Designing a nanobody against a SnoaL-like protein

A lone lysine sits on a helix beside a patch of phenylalanines and leucines, marking the site studied here on a SnoaL-like domain-containing protein from Pseudomonadota. The structures and binding effects that follow are a prediction model's presumably sensible guesses, and none is measured.

Target sequence: MSDAVTDYDHLLRSNLNRVFNERDPAKREAAIAELFVETPVMFEPTDIVQGRDAISQVAGQLLQKFGADFAFVPIATAVGHHGLARLAWQAGPRGGPVAVTGADVAEIVDGRIARLWVLLDPPT

Starting nanobody: EVQLVESGGGLVQPGRSLTLSCAASGFNLIHTIIGWYRQAPGKQRELVAAILNGGILYADSVKGRFTISRDNAKNSIYLQMNSLRPEDTALYYCAALPFFGSKDYWGQGTQVTVSS

Co-folded model of the target and the binder:
């Protein structure tokens, strides 16, 4: 176990900003090594993404698909306890329309993300 | 299976208008961004316009000249292109791009050529 108290908000916000908003693959991969366990799993609505490299590829492809201004933005402080945390977010071009809203739900082991569920809100 | 079929391309003079249409079928696409991309010869494919859950996004190069719209009754997406310029010459693709998970869907493209 690392520290006795996990700062869930910092961890999940760092994932958004340093992984899913990071367009430089080298910086993104370094952040993944810091923030995720060695064998993480990310659960998407229709797919399972296994491993650090696959998570990096998904993040990069998503950012490339939707243009240079596309970003994830937290819309509330994360809440968590006992190694489970949730962060609500919205995504779309910065300063533009919201494309989607959702939440990350993470299982955290020794201060790192072990499993990550990406939950998408229904369209309004 | 999702299928996207573009139409309405052609040869037009600068300053004129053209409307592209995209017929979509197989529509069970949740959390999908739908829009138009274009690819000029020797260049990479670029976003032109997209319909997002919260609104519409346009590339800076087409703002004020192009309008994207959707007719749900006809399952169709349109791109109204006004004040066309030679640099708008490209193969225009209709696309349905899921936000997470599923594969991307692309039409075959419709050619727009703007020249005197």
């Amino acid at each position: 176990m690392s520290d006795a108290v996990t700062d869930y908000d910092h961890l999940l916000r760092s994932n958004l900003n340093r992984v899913f908003n990071e367009r430089d693959p080298a910086k993104r991969e370094a952040a993944i090594a810091e923030l995720f366990v060695e064998t993480p799993v990310m659960f998407e609505p229709t797919d399972i993404v296994q491993g650090r490299d696959a998570i990096s590829q998904v993040a990069g492809q998503l950012l490339q698909k939707f243009g240079a201004d596309f970003a994830f933005v937290p819309i509330a402080t994360a809440v968590g306890h006992h190694g489970l945390a949730r962060l609500a977010w919205q995504a779309g071009p910065r300063g533009g329309p919201v494309a989607v809203t959702g939440a990350d739900v993470a299982e955290i082991v020794d201060g790192r993300i072990a499993r990550l569920w990406v939950l998408l809100d229904p369209p309004t | 299976e999702v299928q996207l079929v573009e139409s309405g391309g052609g040869l037009v003079q600068p300053g004129r208008s053209l409307t592209l249409s995209c017929a979509a079928s197989g529509f069970n696409l949740i959390h999908t961004i739908i829009g138009w991309y274009r690819q000029a010869p020797g260049k990479q494919r670029e976003l032109v316009a997209a319909i997002l859950n919260g609104g519409i996004l346009y590339a800076d190069s087409v703002k004020g000249r192009f309008t994207i719209s959707r007719d749900n009754a006809k399952n169709s997406i349109y791109l109204q292109m006004n004040s066309l310029r030679p640099e708008d010459t490209a193969l225009y693709y209709c696309a349905a791009l899921p936000f997470f998970g599923s594969k991307d869907y692309w039409g075959q493209g419709t050619q727009v050529t703007v020249s005197s």

Residues are numbered sequentially along each chain, with no antibody numbering scheme. The lysine is target K65, which forms a salt bridge with binder D104 and a hydrogen bond, through its backbone, with binder Y37. The nanobody's three binding loops, CDR1, CDR2 and CDR3, all reach the target. Every change is made to the binder, in the best version so far, called the working design.

Design 1. Problem: What does F99->W, a larger aromatic ring in CDR3, do to binding? Solution: Computed binding stays about the same, so the starting sequence remains the working design. The phenylalanine lies among target L62, F66, F70, F72, V100 and L120, and tryptophan keeps all but F72. CDR2 gains contacts while binder H31 loses its hold on target L120 and D121, so the gains and losses may cancel.

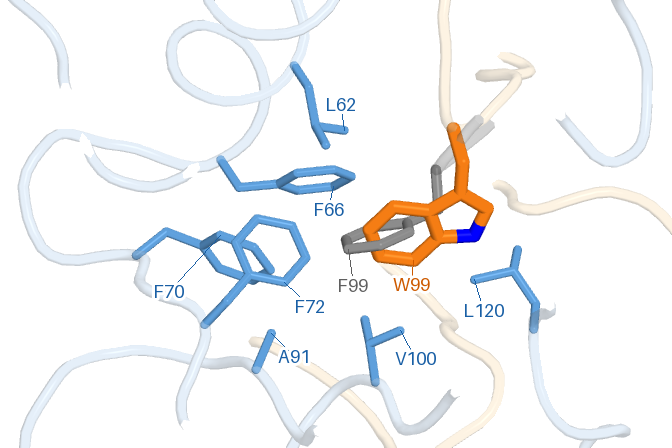
F99->W near target L62, F66, F72 and L120, with the old side chain gray, the new one orange and target residues blue. The close-ups each come from a single predicted structure, whose polar contacts are dashed; the text counts only contacts that most of the models share.

Design 2. Problem: How does I33->L/F100->G, in CDR1 and CDR3, fare? Solution: It is predicted to bind more tightly and becomes the working design. Leucine rests on target F66, as isoleucine does. Glycine gives up the ring's packing against target E44, L62, V118 and L120, and only grazes the surface. The contacts do not readily explain the gain. Glycine may let the loop relax, but neither change is tested alone.

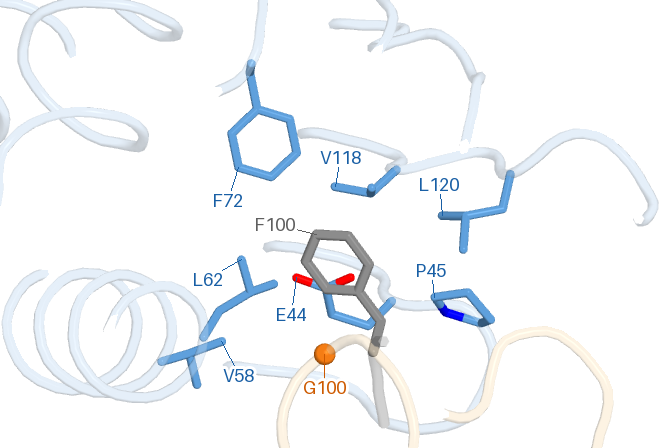
F100->G beside target E44, L62, V118 and L120.

Design 3. Problem: What follows from L52->V/G55->W, both in CDR2? Solution: Predicted affinity decreases, and the pair is dropped. Binder L52 lies against target F66 and V100, whereas the shorter valine only brushes target A99. Tryptophan finds target P97, but binder L57 loses target F70. The new contact at the rim perhaps cannot repay the packing lost on the target's phenylalanines.

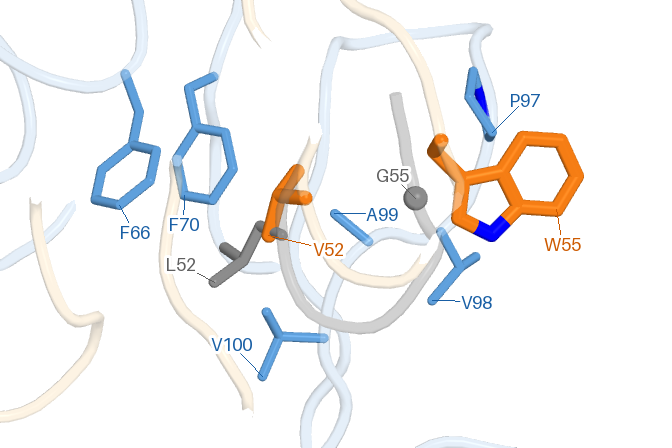
L52->V/G55->W with target F66, P97, A99 and V100.

Design 4. Problem: Does stiffening CDR2 with G55->P help or hurt? Solution: It is expected to do neither, and glycine stays. Where glycine hardly reaches target A99, proline sits against both P97 and A99, and binder H31 and N53 gain hydrogen bonds to the target backbone. These added contacts bring no clear predicted benefit, a reminder that a busier interface need not be a better one.

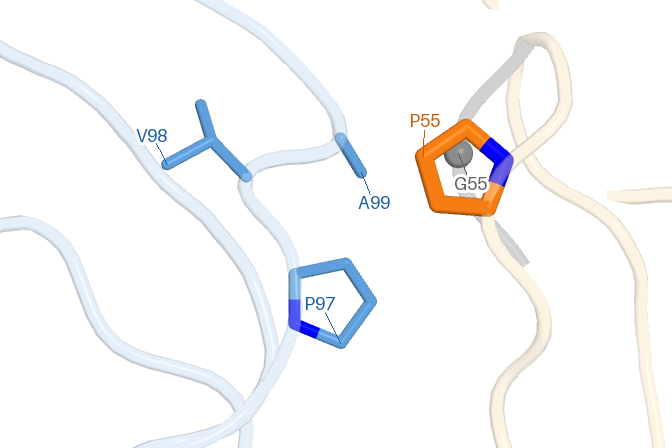
G55->P next to target P97, V98 and A99.

Design 5. Problem: What happens with N53->L/F99->I, which puts aliphatic side chains in CDR2 and CDR3? Solution: Computed binding goes down sharply, and neither change is kept. Leucine preserves the asparagine's contact with target P123 and adds V100. Isoleucine holds target F66 and L120 but loses L62 and F72. A short, beta-branched side chain probably fills this hydrophobic pocket poorly, although the other change may share the blame.

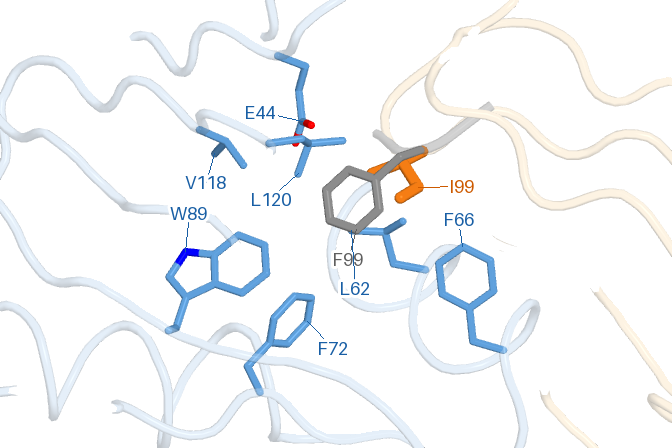
F99->I among target L62, F66, F72 and L120.

Design 6. Problem: And if the pairing is F99->I/G101->W, both in CDR3? Solution: This design is predicted to bind much more weakly and is set aside. Tryptophan lies across target D47, V49 and V58, where glycine only skims D47 and K65. Isoleucine keeps target L62 this time but again misses F72. Two large losses sharing F99->I cast suspicion on that change, though neither isolates it.

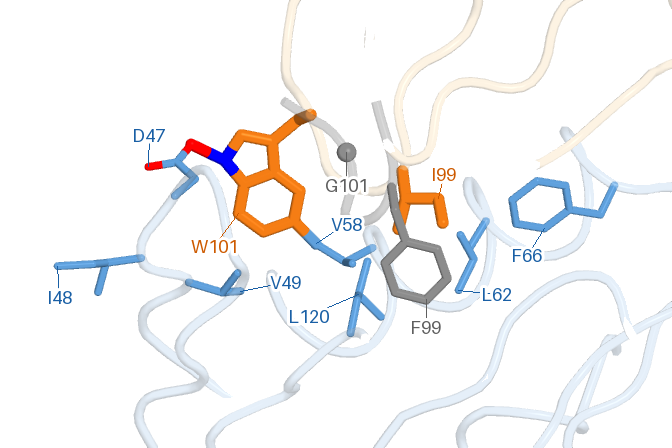
F99->I/G101->W with target D47, V49, V58, L62 and F66.

Design 7. Problem: What is the effect of H31->N/L57->K, in CDR1 and CDR2? Solution: The pair is expected to hurt, so the working design stands. Asparagine keeps the histidine's contact with target L120 and adds a hydrogen bond to the backbone of target D121. Lysine trades the leucine's packing on target F70 and P93 for a salt bridge with target D69. Salt bridges must compete with water, so this may be a poor exchange for nonpolar contact.

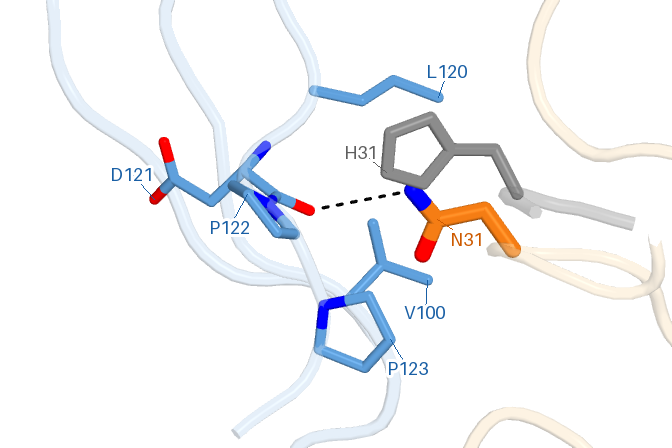
H31->N near target L120, D121 and P123.

Design 8. Problem: How does F99->L do on its own? Solution: Predicted affinity is essentially unchanged, and phenylalanine is retained. Leucine lets go of target L62 and F72, keeps F66 and L120, and picks up V100. New hydrogen bonds elsewhere, including one between the backbones of binder G100 and target T46, may compensate. Losing target F72 therefore cannot by itself explain the isoleucine designs, and side-chain shape may matter too.

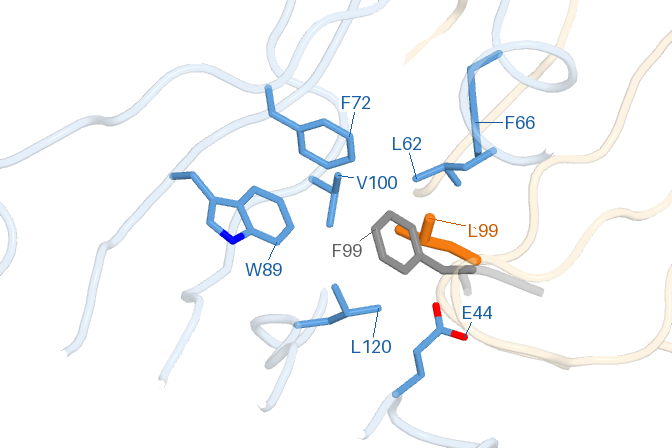
F99->L among target L62, F66, F72, V100 and L120.

Design 9. Problem: Where does H31->L/L57->V, in CDR1 and CDR2, lead? Solution: Predicted affinity decreases steeply, and both changes are discarded. Leucine touches target L120 as histidine does, but its side chain cannot form hydrogen bonds. Valine still meets target P93 and falls short of F70. Both replacements of binder L57 thus lose F70, though so small a difference in contacts does not fully explain so large a drop, and position 31 may contribute.

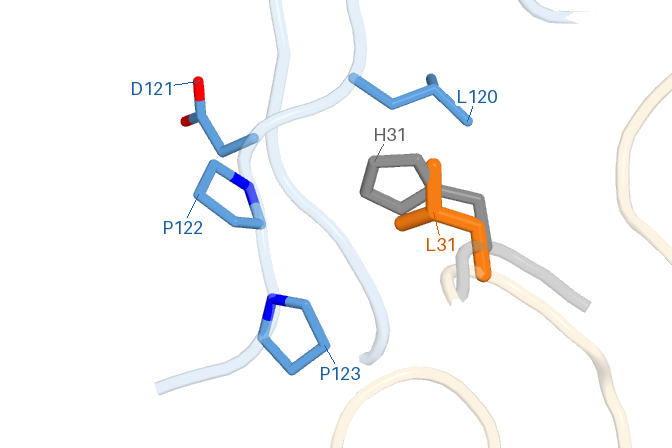
H31->L beside target L120, D121, P122 and P123.

Design 10. Problem: What comes of N53->Q/F99->Y, which lengthens an amide in CDR2 and adds a hydroxyl in CDR3? Solution: Computed binding goes down, and the working design is unaltered. Glutamine keeps target P123, adds V100 and D121, and forms hydrogen bonds to the target backbone. Tyrosine gains target E44, P45 and V118 but leaves F72. The cost of stripping water from polar groups may outweigh the extra contacts, though the two changes cannot be separated.

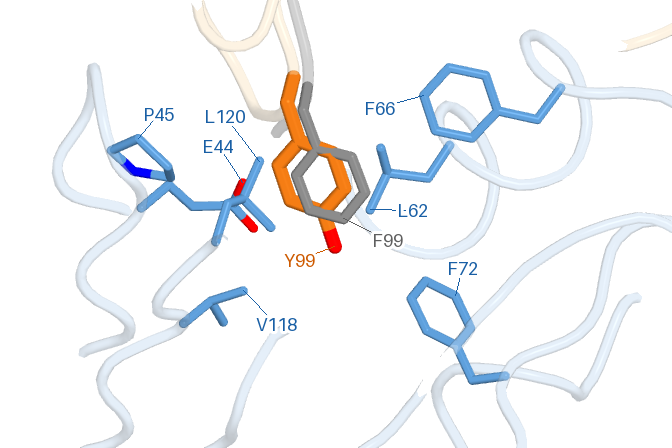
F99->Y with target E44, P45, F66, F72 and V118.

Design 11. Problem: What does a small polar side chain in CDR3, G101->S, do? Solution: It is expected to help, and it joins the working design. Glycine makes only glancing contact with target D47 and K65, while serine forms a hydrogen bond to K65 through its own backbone. Because the bond does not use the hydroxyl, the benefit may come from steadying the loop in a suitable shape.

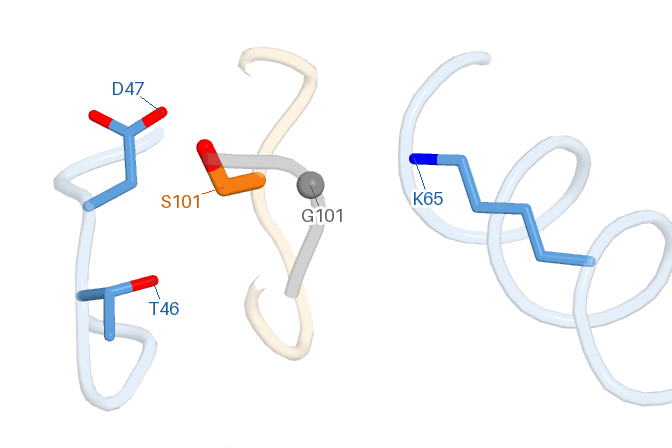
G101->S near target T46, D47 and K65.

Design 12. Problem: How does CDR1 respond to L29->P? Solution: Computed binding holds level, and leucine remains. Neither side chain makes lasting contact with the target. The neighbouring binder residue, I30, comes to rest on target P123, without evident benefit. Position 29 seems to lie outside the interface, and the loop appears to tolerate a proline there.

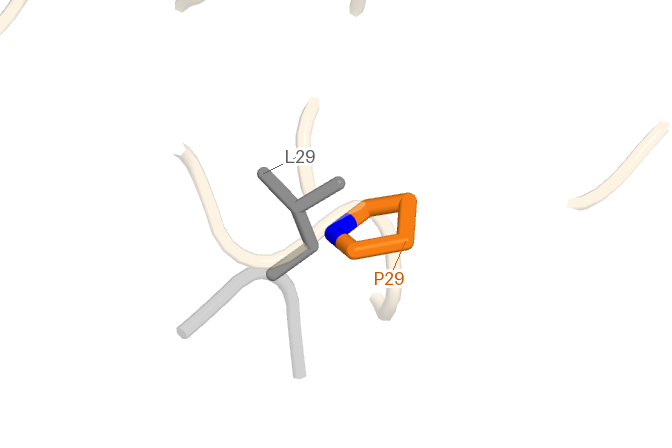
L29->P, with no target residue close enough to be drawn.

Design 13. Problem: What about L33->N, an amide of similar size in CDR1? Solution: The nanobody is predicted to bind more weakly, so leucine is kept. Leucine presses against the ring of target F66, which asparagine scarcely reaches. Nearby contacts also rearrange, with binder H31 losing target P45 and L120. As a single change, this is good evidence that position 33 prefers a nonpolar partner for that ring.

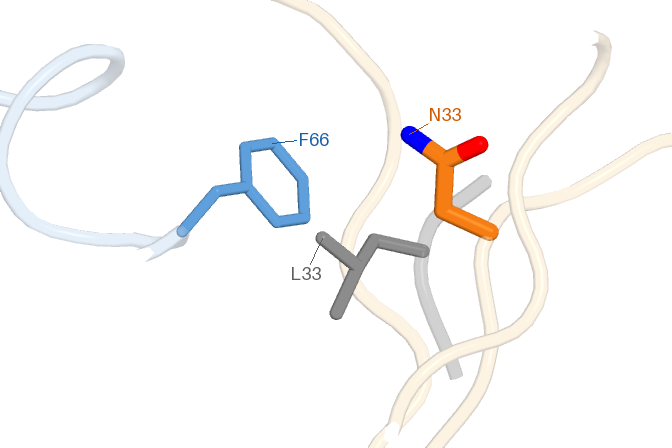
L33->N beside target F66.

Design 14. Problem: Which way does I30->M, also in CDR1, move binding? Solution: Predicted affinity barely moves, and the change is not adopted. Isoleucine has no consistent contact here, whereas the longer methionine reaches target P123, and binder L52 gains target L120. A flexible side chain at the edge of the site may bury too little surface to matter.

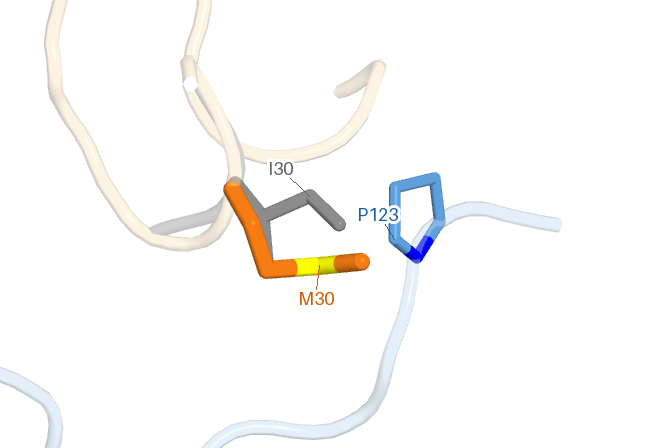
I30->M next to target P123.

Design 15. Problem: What does F99->L do now that the working design carries S101? Solution: Computed binding goes down, and phenylalanine stays. Leucine keeps target L62, F66 and L120 and adds V100, but loses P45 and F72. The nanobody shifts on the target, and binder L57 comes away from target F70. The same change is neutral in design 8, so the serine-bearing loop may be less able to adapt to a smaller side chain.

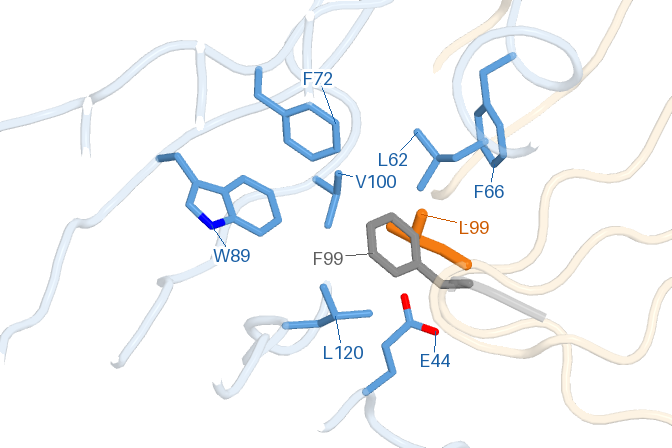
F99->L with target L62, F66, F72, V100 and L120.

Design 16. Problem: What results from H31->N/L97->V, smaller side chains in CDR1 and CDR3? Solution: Predicted affinity increases, and both changes enter the working design. Asparagine keeps the histidine's contacts with target P45 and L120, and valine takes over from leucine against target K65. Binder L47, in the framework, gains target F66, while binder S101 loses its backbone bond to K65. These contacts offer no clear explanation, and neither change can claim the credit. The result does make L57->K the likelier culprit in design 7.

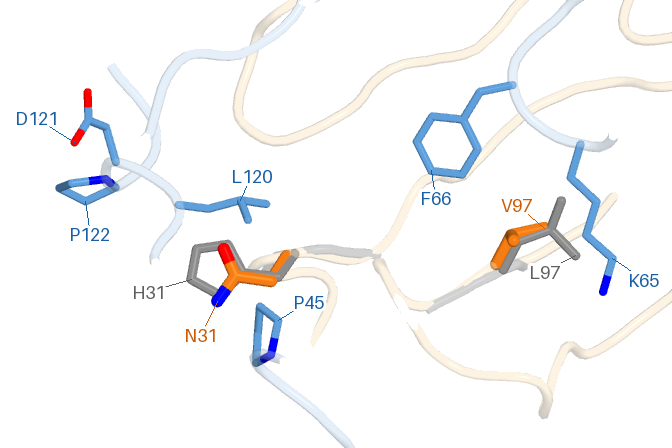
H31->N/L97->V with target P45, K65, F66 and L120.

The best design overall is design 16, which carries I33->L/F100->G/G101->S/H31->N/L97->V. It is predicted to bind far more tightly than the starting nanobody, and its interface is modelled with confidence.

Final nanobody: EVQLVESGGGLVQPGRSLTLSCAASGFNLINTLIGWYRQAPGKQRELVAAILNGGILYADSVKGRFTISRDNAKNSIYLQMNSLRPEDTALYYCAAVPFGSSKDYWGQGTQVTVSS

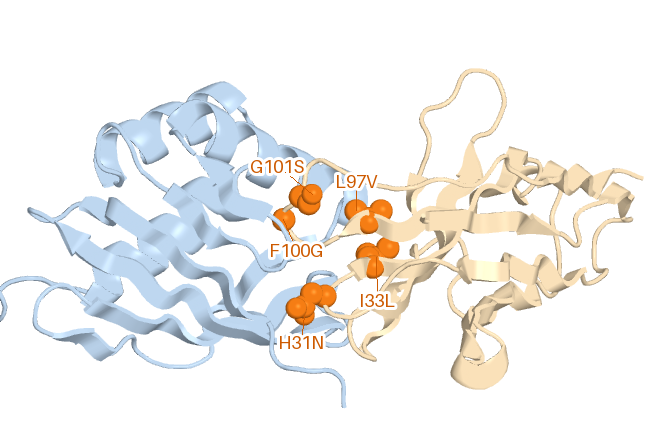
The whole final complex, with the target pale blue, the binder pale orange and the side chains that differ from the start as orange spheres.

What does this target want from a binder? The predictions favor well-fitted nonpolar side chains around target F66. Binder F99 is central, reaching target P45, L62, F66, F72 and L120, and no replacement tried improves on it. Binder L33, L47 and L52 also gather around F66, while binder L57 covers target F70, P93 and A99.

Around that core, the predictions favor small or polar residues. Binder Y37, V97 and D104 hold target K65 by a hydrogen bond, packing and a salt bridge. Binder N31 and N53 lie along the target's tail from L120 to P123. In CDR3, glycine is accepted at position 100, and serine, which ends up hydrogen-bonded to target D47, is preferred at 101.

The predictions argue against making binder position 33 polar or giving up the ring at 99, especially for isoleucine. With less certainty, because the changes come in pairs, they also disfavor shortening binder L52 or L57, placing a charge at 57, and leucine at 31. Extra contacts at the rim earn little predicted affinity and do not appear to make up for lost packing in the core.